# Swapping side chains in an antibody Fv against an Mce-associated membrane protein

The target, an Mce-associated membrane protein from Thermomonosporaceae: MRARLVRTSPPRSTRAPAAAIALALCAVAGCGSSGSSSSGELAPSGTFDGGDAAASPAADAPSTIPTAQLFETVLKRYREYQAAYKKAYEKNDPSELDAVAMDPLLTKITKDIEATKARGEVWRFTTTLNPRVYARSEDSTKIYIVDCVRTLVGYRYSAETGERLDGGSGGAHLFRTTLQYDSGVWKAAVSVRDKQC

The starting Fv: VH: QVQLKESGPGLVAPSQSLSITCTVSGFRVPNFDDHWVRQPPGKGLEWLGIIMVNGNQSYDSALMSRLSISKDNSKSQVFLKMNSLQSTDTAMYYCASEQFIDTNYEFYWGQGTLVTVSA VL: DVLMTQTPLSLPVSLGDQASISCRSSQILDSSDGNILLEWYLQKPGQSPKLLIYKLSNRASGVPDRFSGSGSGTDFTLKISGVEAEDLGVYYCFQSNHSPDTFGGGTQLEIK

Predicted complex (target, then binder):
Amino acid sequence: MRARLVRTSPPRSTRAPAAAIALALCAVAGCGSSGSSSSGELAPSGTFDGGDAAASPAADAPSTIPTAQLFETVLKRYREYQAAYKKAYEKNDPSELDAVAMDPLLTKITKDIEATKARGEVWRFTTTLNPRVYARSEDSTKIYIVDCVRTLVGYRYSAETGERLDGGSGGAHLFRTTLQYDSGVWKAAVSVRDKQC
Amino acid sequence: QVQLKESGPGLVAPSQSLSITCTVSGFRVPNFDDHWVRQPPGKGLEWLGIIMVNGNQSYDSALMSRLSISKDNSKSQVFLKMNSLQSTDTAMYYCASEQFIDTNYEFYWGQGTLVTVSA
Amino acid sequence: DVLMTQTPLSLPVSLGDQASISCRSSQILDSSDGNILLEWYLQKPGQSPKLLIYKLSNRASGVPDRFSGSGSGTDFTLKISGVEAEDLGVYYCFQSNHSPDTFGGGTQLEIK
Repeated sequence: MRARLVRTSPPRSTRAPAAAIALALCAVAGCGSSGSSSSGELAPSGTFDGGDAAASPAADAPSTIPTAQLFETVLKRYREYQAAYKKAYEKNDPSELDAVAMDPLLTKITKDIEATKARGEVWRFTTTLNPRVYARSEDSTKIYIVDCVRTLVGYRYSAETGERLDGGSGGAHLFRTTLQYDSGVWKAAVSVRDKQC
Repeated sequence: QVQLKESGPGLVAPSQSLSITCTVSGFRVPNFDDHWVRQPPGKGLEWLGIIMVNGNQSYDSALMSRLSISKDNSKSQVFLKMNSLQSTDTAMYYCASEQFIDTNYEFYWGQGTLVTVSA
Repeated sequence: DVLMTQTPLSLPVSLGDQASISCRSSQILDSSDGNILLEWYLQKPGQSPKLLIYKLSNRASGVPDRFSGSGSGTDFTLKISGVEAEDLGVYYCFQSNHSPDTFGGGTQLEIK
């Protein structure tokens, strides 16, 4: 029985600790520094060896990508991370997370999913996202996203019996997530749960 | 360097409205959550409300019917409006701005502006 | 709303002493993710408040390591090892785990 995951009842039994638990399970850690955005560095065009479908230098150098396109790409990757995160907890299977997340976040989520699995528990939750970029590093290799994530419902279950252990509707909390460019792809590296929104 | 400066009316009659402007300098594109805090003479700090980086707002429960916070990012200004002033609203009024990016946390306070509500 | 109760209201010390200031919340601040949004501020006479500690135990930039924050549940403590004259003033705890945000009532640190 998950007493630690049981939320205190609100005056009405509509508060859902499962959202807070799921968000806690996103691992709370921050790394990096304030970015001041600037025009990107000029990068020379790449040279293609072999003449195949080699990536263009613009696709490989974030500082050369126009701001609107860069943010659209990063926000898409953020939503992919959120979808994979949900799937990983719902299946107690972190094996696909390294496509969308990196350390320190990847290790923290993986450990938490393995601990949840070891307790014989599984999470199911639904959230509404409203992310926006609010800062970027000077070289544009880190893009900082704030999202007032609302948990519509979140439940914790016994994996053996299917019995619902706790949960309900959740609140909304600010999440501050760092997307980091790593070897040609964007991955979530840090996610911090902040105040109610 | 980030600086906050409050500009308010000084003396206000009871039942009137208070408007205070906080001007933030040292940044071009604000990425702050902005708080308003007051301190009655000889008393402690009282939190009034926040406008967050995404525009969401929260207010003190007892004062929320009288308070409004807004901001204009193009002018780097944050605004406080409070209606129906009484002598108990006499206080030093502060704006304060928090910046949380990745793991870096900064919190900046203005110098405060005294508002006296006197019949 | 969360009531934050500070004790003592006044704390006289000798320079070099250890000081300990308590802050108690009317509701648990431990979220299940362990993210306690508790801050400590110092306000020196005639000055604006200054952040000392954020997220329970992290020192703000430029704050000496003689300041430390700790606690869990509803009980939180600011400790000052080796009090110096520049540490004198009023200390406030502040929580933002629960809306609306709330300050404690303050603790005045003063010389005996």

Numbering is sequential along each chain. Antibody residues are marked VH or VL, and unmarked residues are the target's. All structures and outcomes here are computed, not measured.

The starting site lies mainly on β-strands. Tyr134, Tyr144, Val146 and Leu174 offer nonpolar surface to VH, while Arg176, Arg193 and Lys195 pair with acidic antibody side chains. Each mutant is built from the running best, initially the starting Fv, and compared with it.

## VH Thr100, VL Ile32, VL Phe37

Threonine goes in place of VH Phe100, which lies against Arg176 and Val192 and makes a backbone hydrogen bond to Tyr134. Isoleucine replaces VL Ser32, which grazes Ile21, and phenylalanine replaces VL Leu37, which rests on Asp194 and Lys195.

Predicted affinity falls sharply. VL Phe37 keeps leucine's partners, but VH Thr100 holds only Arg176, and the pose shifts, separating VH Asp33 from Lys195. Threonine may be too small to stand in for the ring.

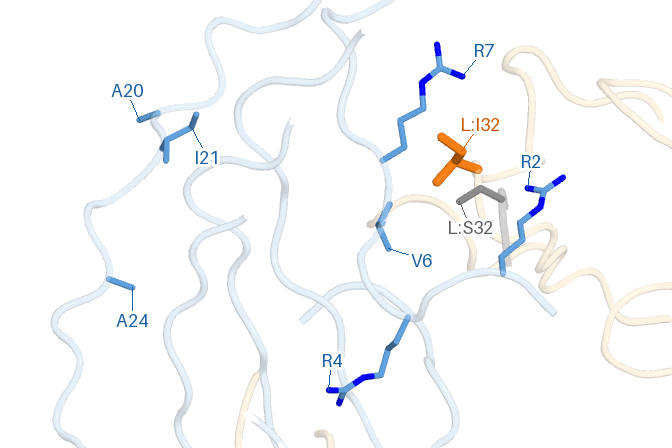
Isoleucine in place of VL Ser32, with Val6 and Ile21; old side chains are gray, new ones orange and target residues blue. The close-ups each come from a single predicted structure, whose polar contacts are dashed; the text counts only contacts that most of the models share.

## VH Trp53, Glu100, Gly102

This mutant has tryptophan in place of VH Val53, glutamate in place of VH Phe100 and glycine in place of VH Asp102. The valine contacts Arg132, Tyr134 and Val146, the phenylalanine covers Arg176, and the aspartate hydrogen-bonds to Thr178.

It underperforms badly in silico. No reliable binding pose emerges, so contacts cannot identify the cause.

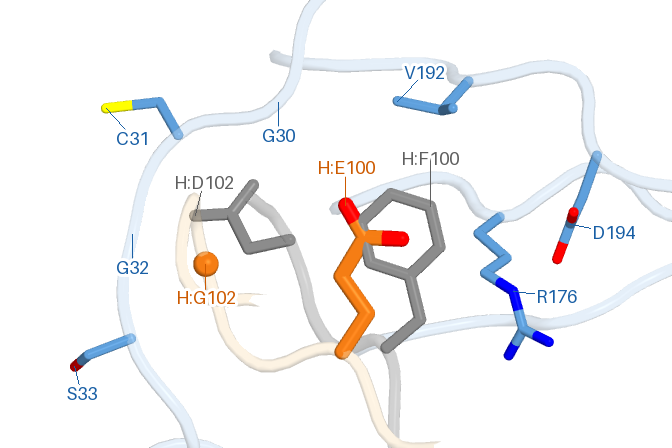
VH Glu100 and Gly102 with Arg176, Val192 and Asp194, the mutant overlaid on the earlier pose.

## VH Glu50, VH Met56, VL Lys37

VH Ile50 and VL Leu37, both against Lys195, become glutamate and lysine. Methionine goes in place of VH Asn56, which hydrogen-bonds to the Cys197 backbone.

Predicted binding is far weaker, and the Fv cannot be placed with confidence. Charges may be poor substitutes for nonpolar packing around Lys195.

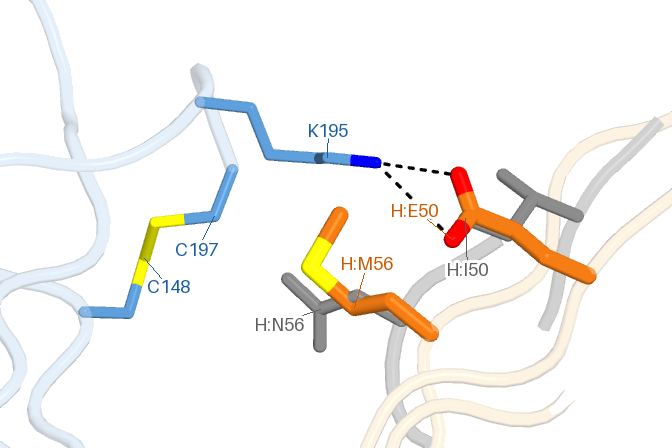
VH Met56 and Glu50 with Cys148, Lys195 and Cys197.

## VH Gln52, VH Val56, VL Leu32

Glutamine goes in place of VH Met52, which touches Leu174, Lys195 and Cys197. Valine replaces VH Asn56, the hydrogen-bond partner of Cys197, and leucine replaces the peripheral VL Ser32.

These swaps are expected to reduce affinity. VH Gln52 trades its packing for a bond to the Gln196 backbone, VH Val56 touches Cys197 without bonding, and VL Leu32 meets Ala22. The new contacts apparently do not repay those lost.

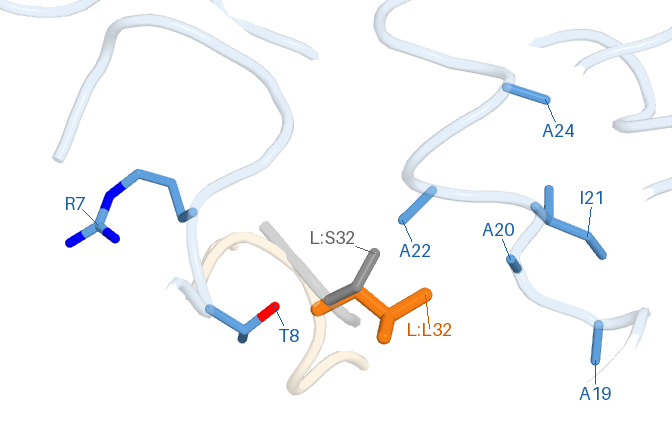
VL Leu32 with Ile21 and Ala22.

## VH Asp54, VH Thr104, VL Trp32

Aspartate goes in place of VH Asn54, which brushes Arg132, Cys148 and Leu174. Threonine replaces VH Asn104, which has no regular partner, and tryptophan replaces VL Ser32, beside Ile21.

Predicted affinity drops steeply, and no dependable pose is found. The slight original contacts do not explain this.

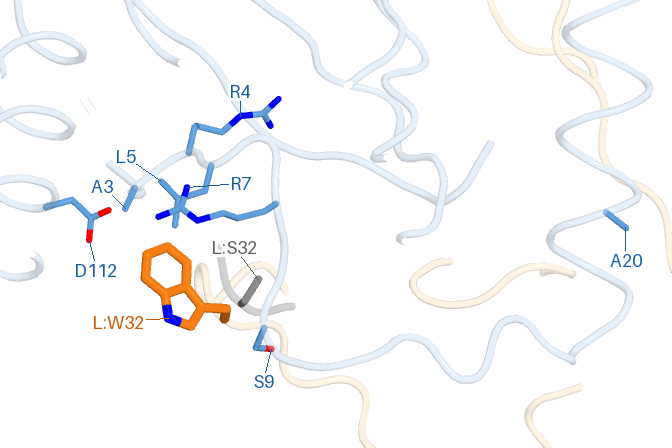
VL Trp32 with Arg4, Leu5 and Arg7.

## VH Ser31, VH Gln33, VL Gln35

Serine goes in place of VH Asn31, which skims Tyr134 and Ala135. Glutamines replace VH Asp33, salt-bridged to Arg176 and Lys195, and VL Asn35, bonded to the Arg193 backbone.

The mutant heavily underperforms in silico. VH Gln33 hydrogen-bonds to Arg176 and Asp194, but VL Gln35 loses its bond and VH Glu98 parts from Lys195. Although VL Asp101 picks up that lysine, losing the original ion pairs is probably costly.

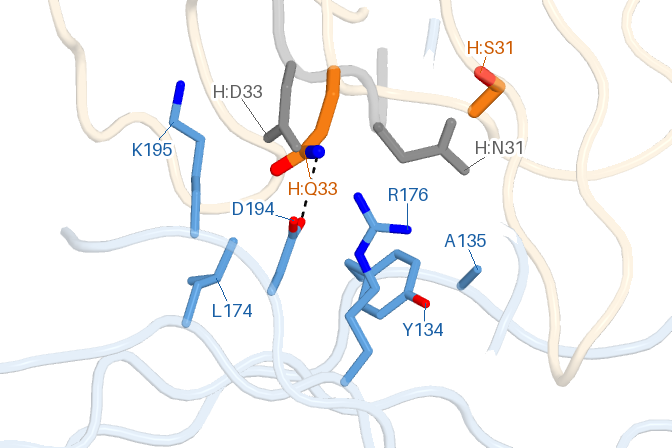
VH Gln33 and Ser31 with Tyr134, Arg176, Asp194 and Lys195.

## VH Leu31, VL Pro35, VL Pro98

Leucine goes in place of VH Asn31, beside Tyr134. Prolines replace VL Asn35, bonded to Arg193, and VL His98, which grazes Gln196.

Predicted binding is much weaker, with the pose unresolved. Proline restricts the backbone and donates no hydrogen bond, so it may distort these loops.

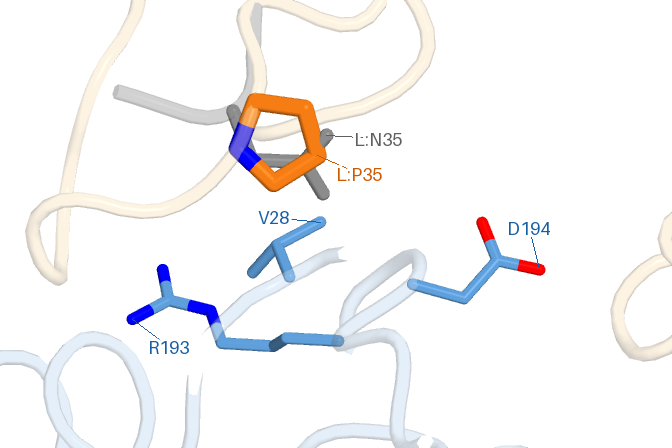
VL Pro35 with Arg193 and Asp194, the mutant overlaid on the earlier pose.

## VH Tyr56, VL Arg32, VL Gln37

Here tyrosine is in place of VH Asn56, bonded to Cys197, arginine in place of VL Ser32, beside Ile21, and glutamine in place of VL Leu37, against Asp194 and Lys195.

A large fall in affinity is predicted. VH Tyr56 touches Cys197 without bonding, VL Arg32 finds no steady partner, and VL Gln37 leaves Lys195. The shifted pose also pulls VH Met52 off Leu174 and Cys197, so weakened packing is a likely contributor.

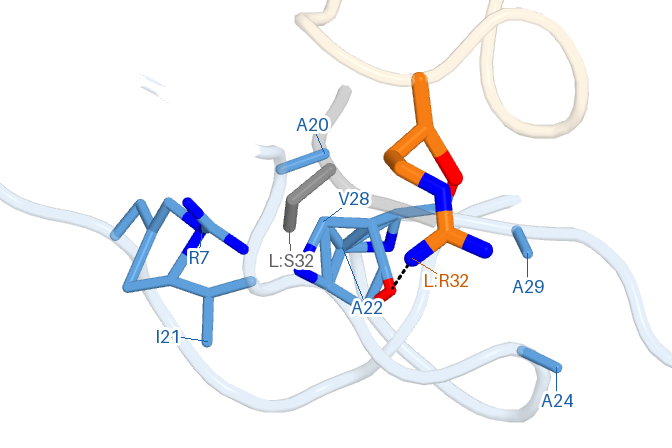
VL Arg32 with Arg7, Ala20 and Ile21.

## VH Pro31, VH Phe99, VL Asp32

Proline goes in place of VH Asn31, which skims Tyr134 and Ala135, and phenylalanine in place of VH Gln99, which lacks a steady contact. Aspartate replaces VL Ser32, beside Ile21.

The mutant outperforms in silico and becomes the running best. The new side chains touch only lightly, but the pose shifts: VH Pro30 packs against and hydrogen-bonds to Tyr134, and VH Phe32 reaches Val146. VH Asp33 loses Arg176, while it and VH Glu98 escape the like charge of Asp194. The benefit therefore seems indirect and cannot be assigned to one swap.

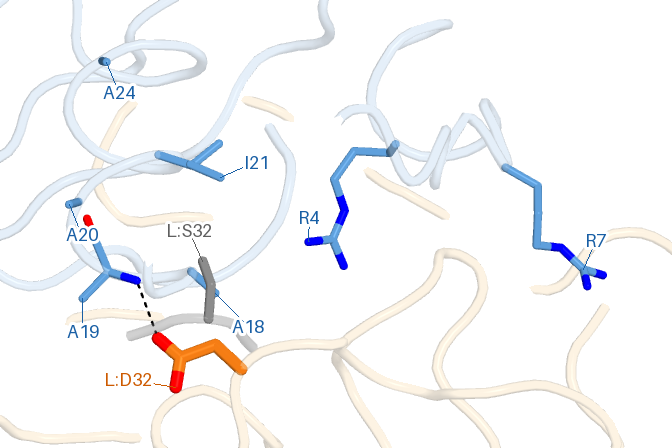
VL Asp32 with Ala18, Ala19 and Ile21.

## VH Met100, VH Asn103, VL Leu31

Methionine goes in place of VH Phe100, which engages Tyr134 and Arg176. Asparagine replaces VH Thr103, which has no steady partner, and leucine replaces VL Ser31, which brushes Ala18.

Predicted affinity falls a long way. VH Met100 retains both partners, but VH Pro30 leaves Tyr134 and VH Asp33 again approaches Asp194. A flexible chain may hold the pose less well than a ring.

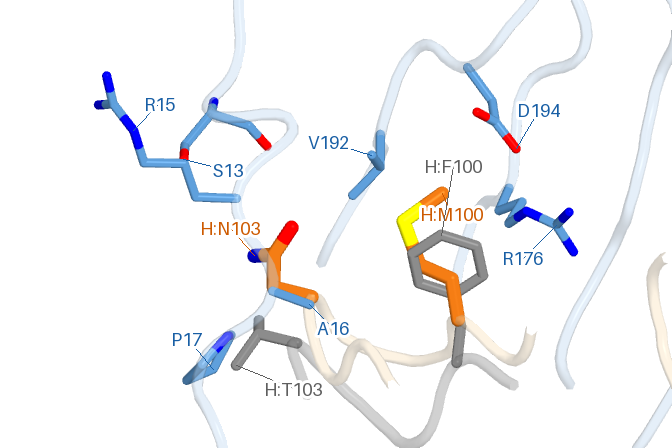
VH Met100 and Asn103 with Arg176, Val192 and Asp194, the old binder overlaid on the new pose.

## VH Leu52, VH Glu102, VL Glu34

Leucine goes in place of VH Met52, which lies on Leu174, Lys195 and Cys197. Glutamates replace VH Asp102, hydrogen-bonded to Tyr144, and VL Gly34, which has no regular contact.

Predicted binding is stronger, making this the running best. VH Leu52 keeps Leu174 and Cys197 and meets Arg12, while VH Glu102 only grazes Tyr144. VL Glu34 forms a salt bridge with Lys108, on a helix. VH Val29 also reaches Tyr134, and VH Tyr59 reaches Arg15. This broader footprint plausibly explains the gain.

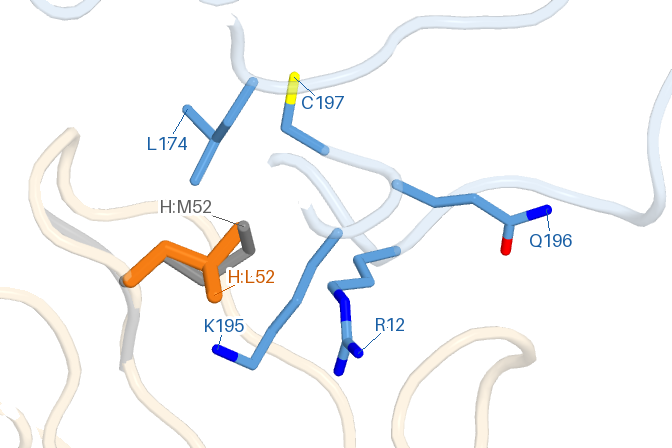
VH Leu52 with Arg12, Leu174 and Cys197, the old binder overlaid on the new pose.

## VH Leu29, Leu32, Met100

Leucines go in place of VH Val29, against Tyr134 and Ala135, and VH Phe32, which spans Tyr134, Val146, Leu174 and Arg176. Methionine replaces VH Phe100, on Tyr134 and Arg176.

The swaps are expected to reduce affinity greatly. Neither leucine makes steady contact, and VH Met100 keeps only its backbone bond to Tyr134. This surface appears to need ring shape as well as hydrophobicity.

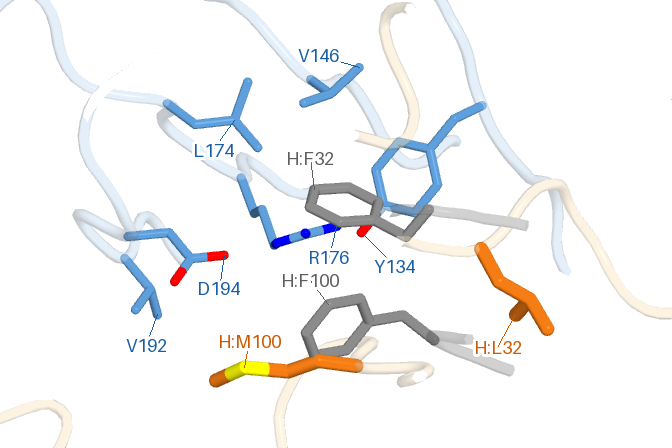
VH Met100 and Leu32 with Tyr134, Val146, Leu174 and Arg176.

## VH Asn103, VL Pro33, VL Asn99

Asparagine goes in place of VH Thr103 and proline in place of VL Asp33, neither original having a steady contact in the running best. Asparagine also replaces VL Ser99, which brushes Arg12 and Gln196.

Predicted affinity is essentially unchanged, and the swaps are not kept. VH Asn103 contacts Tyr144 and hydrogen-bonds to Thr178, but VH Val29 leaves Tyr134, perhaps cancelling the benefit.

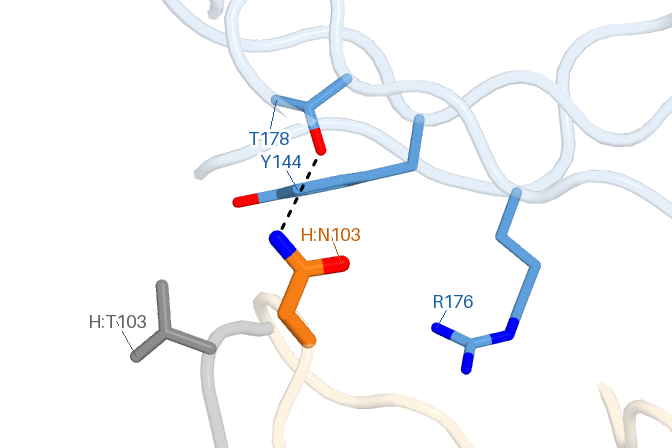
VH Asn103 with Tyr144, Arg176 and Thr178.

## VH Thr33, Ile52, Leu53

Threonine goes in place of VH Asp33, salt-bridged to Lys195. Isoleucine replaces VH Leu52, on Arg12, Leu174 and Cys197, and leucine replaces VH Val53, on Val146 and Leu174.

The mutant underperforms in silico. The salt bridge disappears, VH Ile52 loses Arg12, and VH Leu53 moves to Arg132 and Tyr134. VH Pro30 and VH Phe32 also lose packing, so both charge and fit probably suffer.

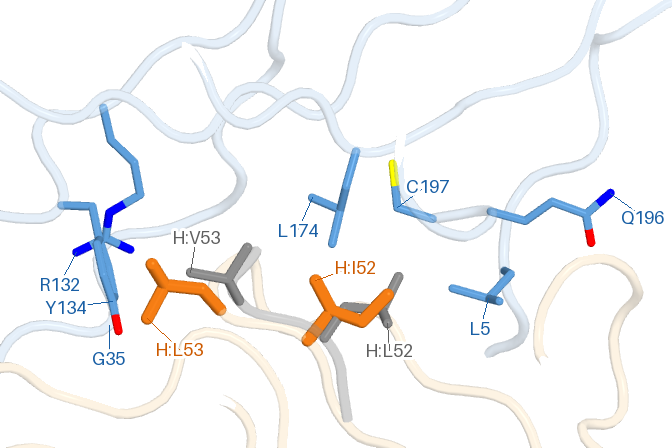
VH Ile52 and Leu53 with Arg132, Tyr134, Leu174 and Cys197, the old binder overlaid on the new pose.

## The resulting design and its interface

The overall best carries VH Pro31, Leu52, Phe99 and Glu102, with VL Asp32 and Glu34. Its predicted binding is far stronger than that of the starting Fv.

Its sequence: VH: QVQLKESGPGLVAPSQSLSITCTVSGFRVPPFDDHWVRQPPGKGLEWLGIILVNGNQSYDSALMSRLSISKDNSKSQVFLKMNSLQSTDTAMYYCASEFFIETNYEFYWGQGTLVTVSA VL: DVLMTQTPLSLPVSLGDQASISCRSSQILDSDDENILLEWYLQKPGQSPKLLIYKLSNRASGVPDRFSGSGSGTDFTLKISGVEAEDLGVYYCFQSNHSPDTFGGGTQLEIK

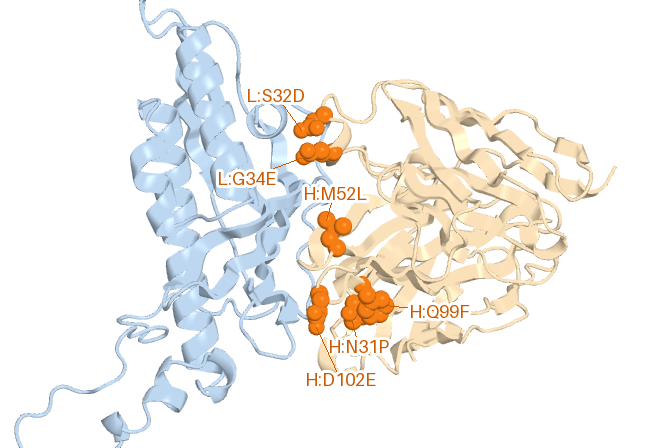
The final complex, with the target pale blue, the Fv pale orange and side chains differing from the start as orange spheres.

Because swaps come in groups, single-position preferences remain inferences. The predictions favor aromatic rings at VH 32 and VH 100 over the surface formed by Tyr134, Val146, Leu174 and Arg176, with VH Val29 and VH Pro30 against Tyr134. They favor leucine at VH 52 and valine at VH 53 beside Leu174, and asparagine at VH 56 to bond with the Cys197 backbone.

Lys195 suits both acidic partners, VH Asp33 and VH Glu98, and aliphatic neighbors, VH Ile50 and VL Leu37. Further acids, VL Asp30, VL Glu34 and VL Asp101, answer Arg193, Lys108 and Arg12.

The predictions argue against removing the rings, neutralizing VH Asp33, crowding acids against Asp194, or putting bulky or basic side chains at VL 32.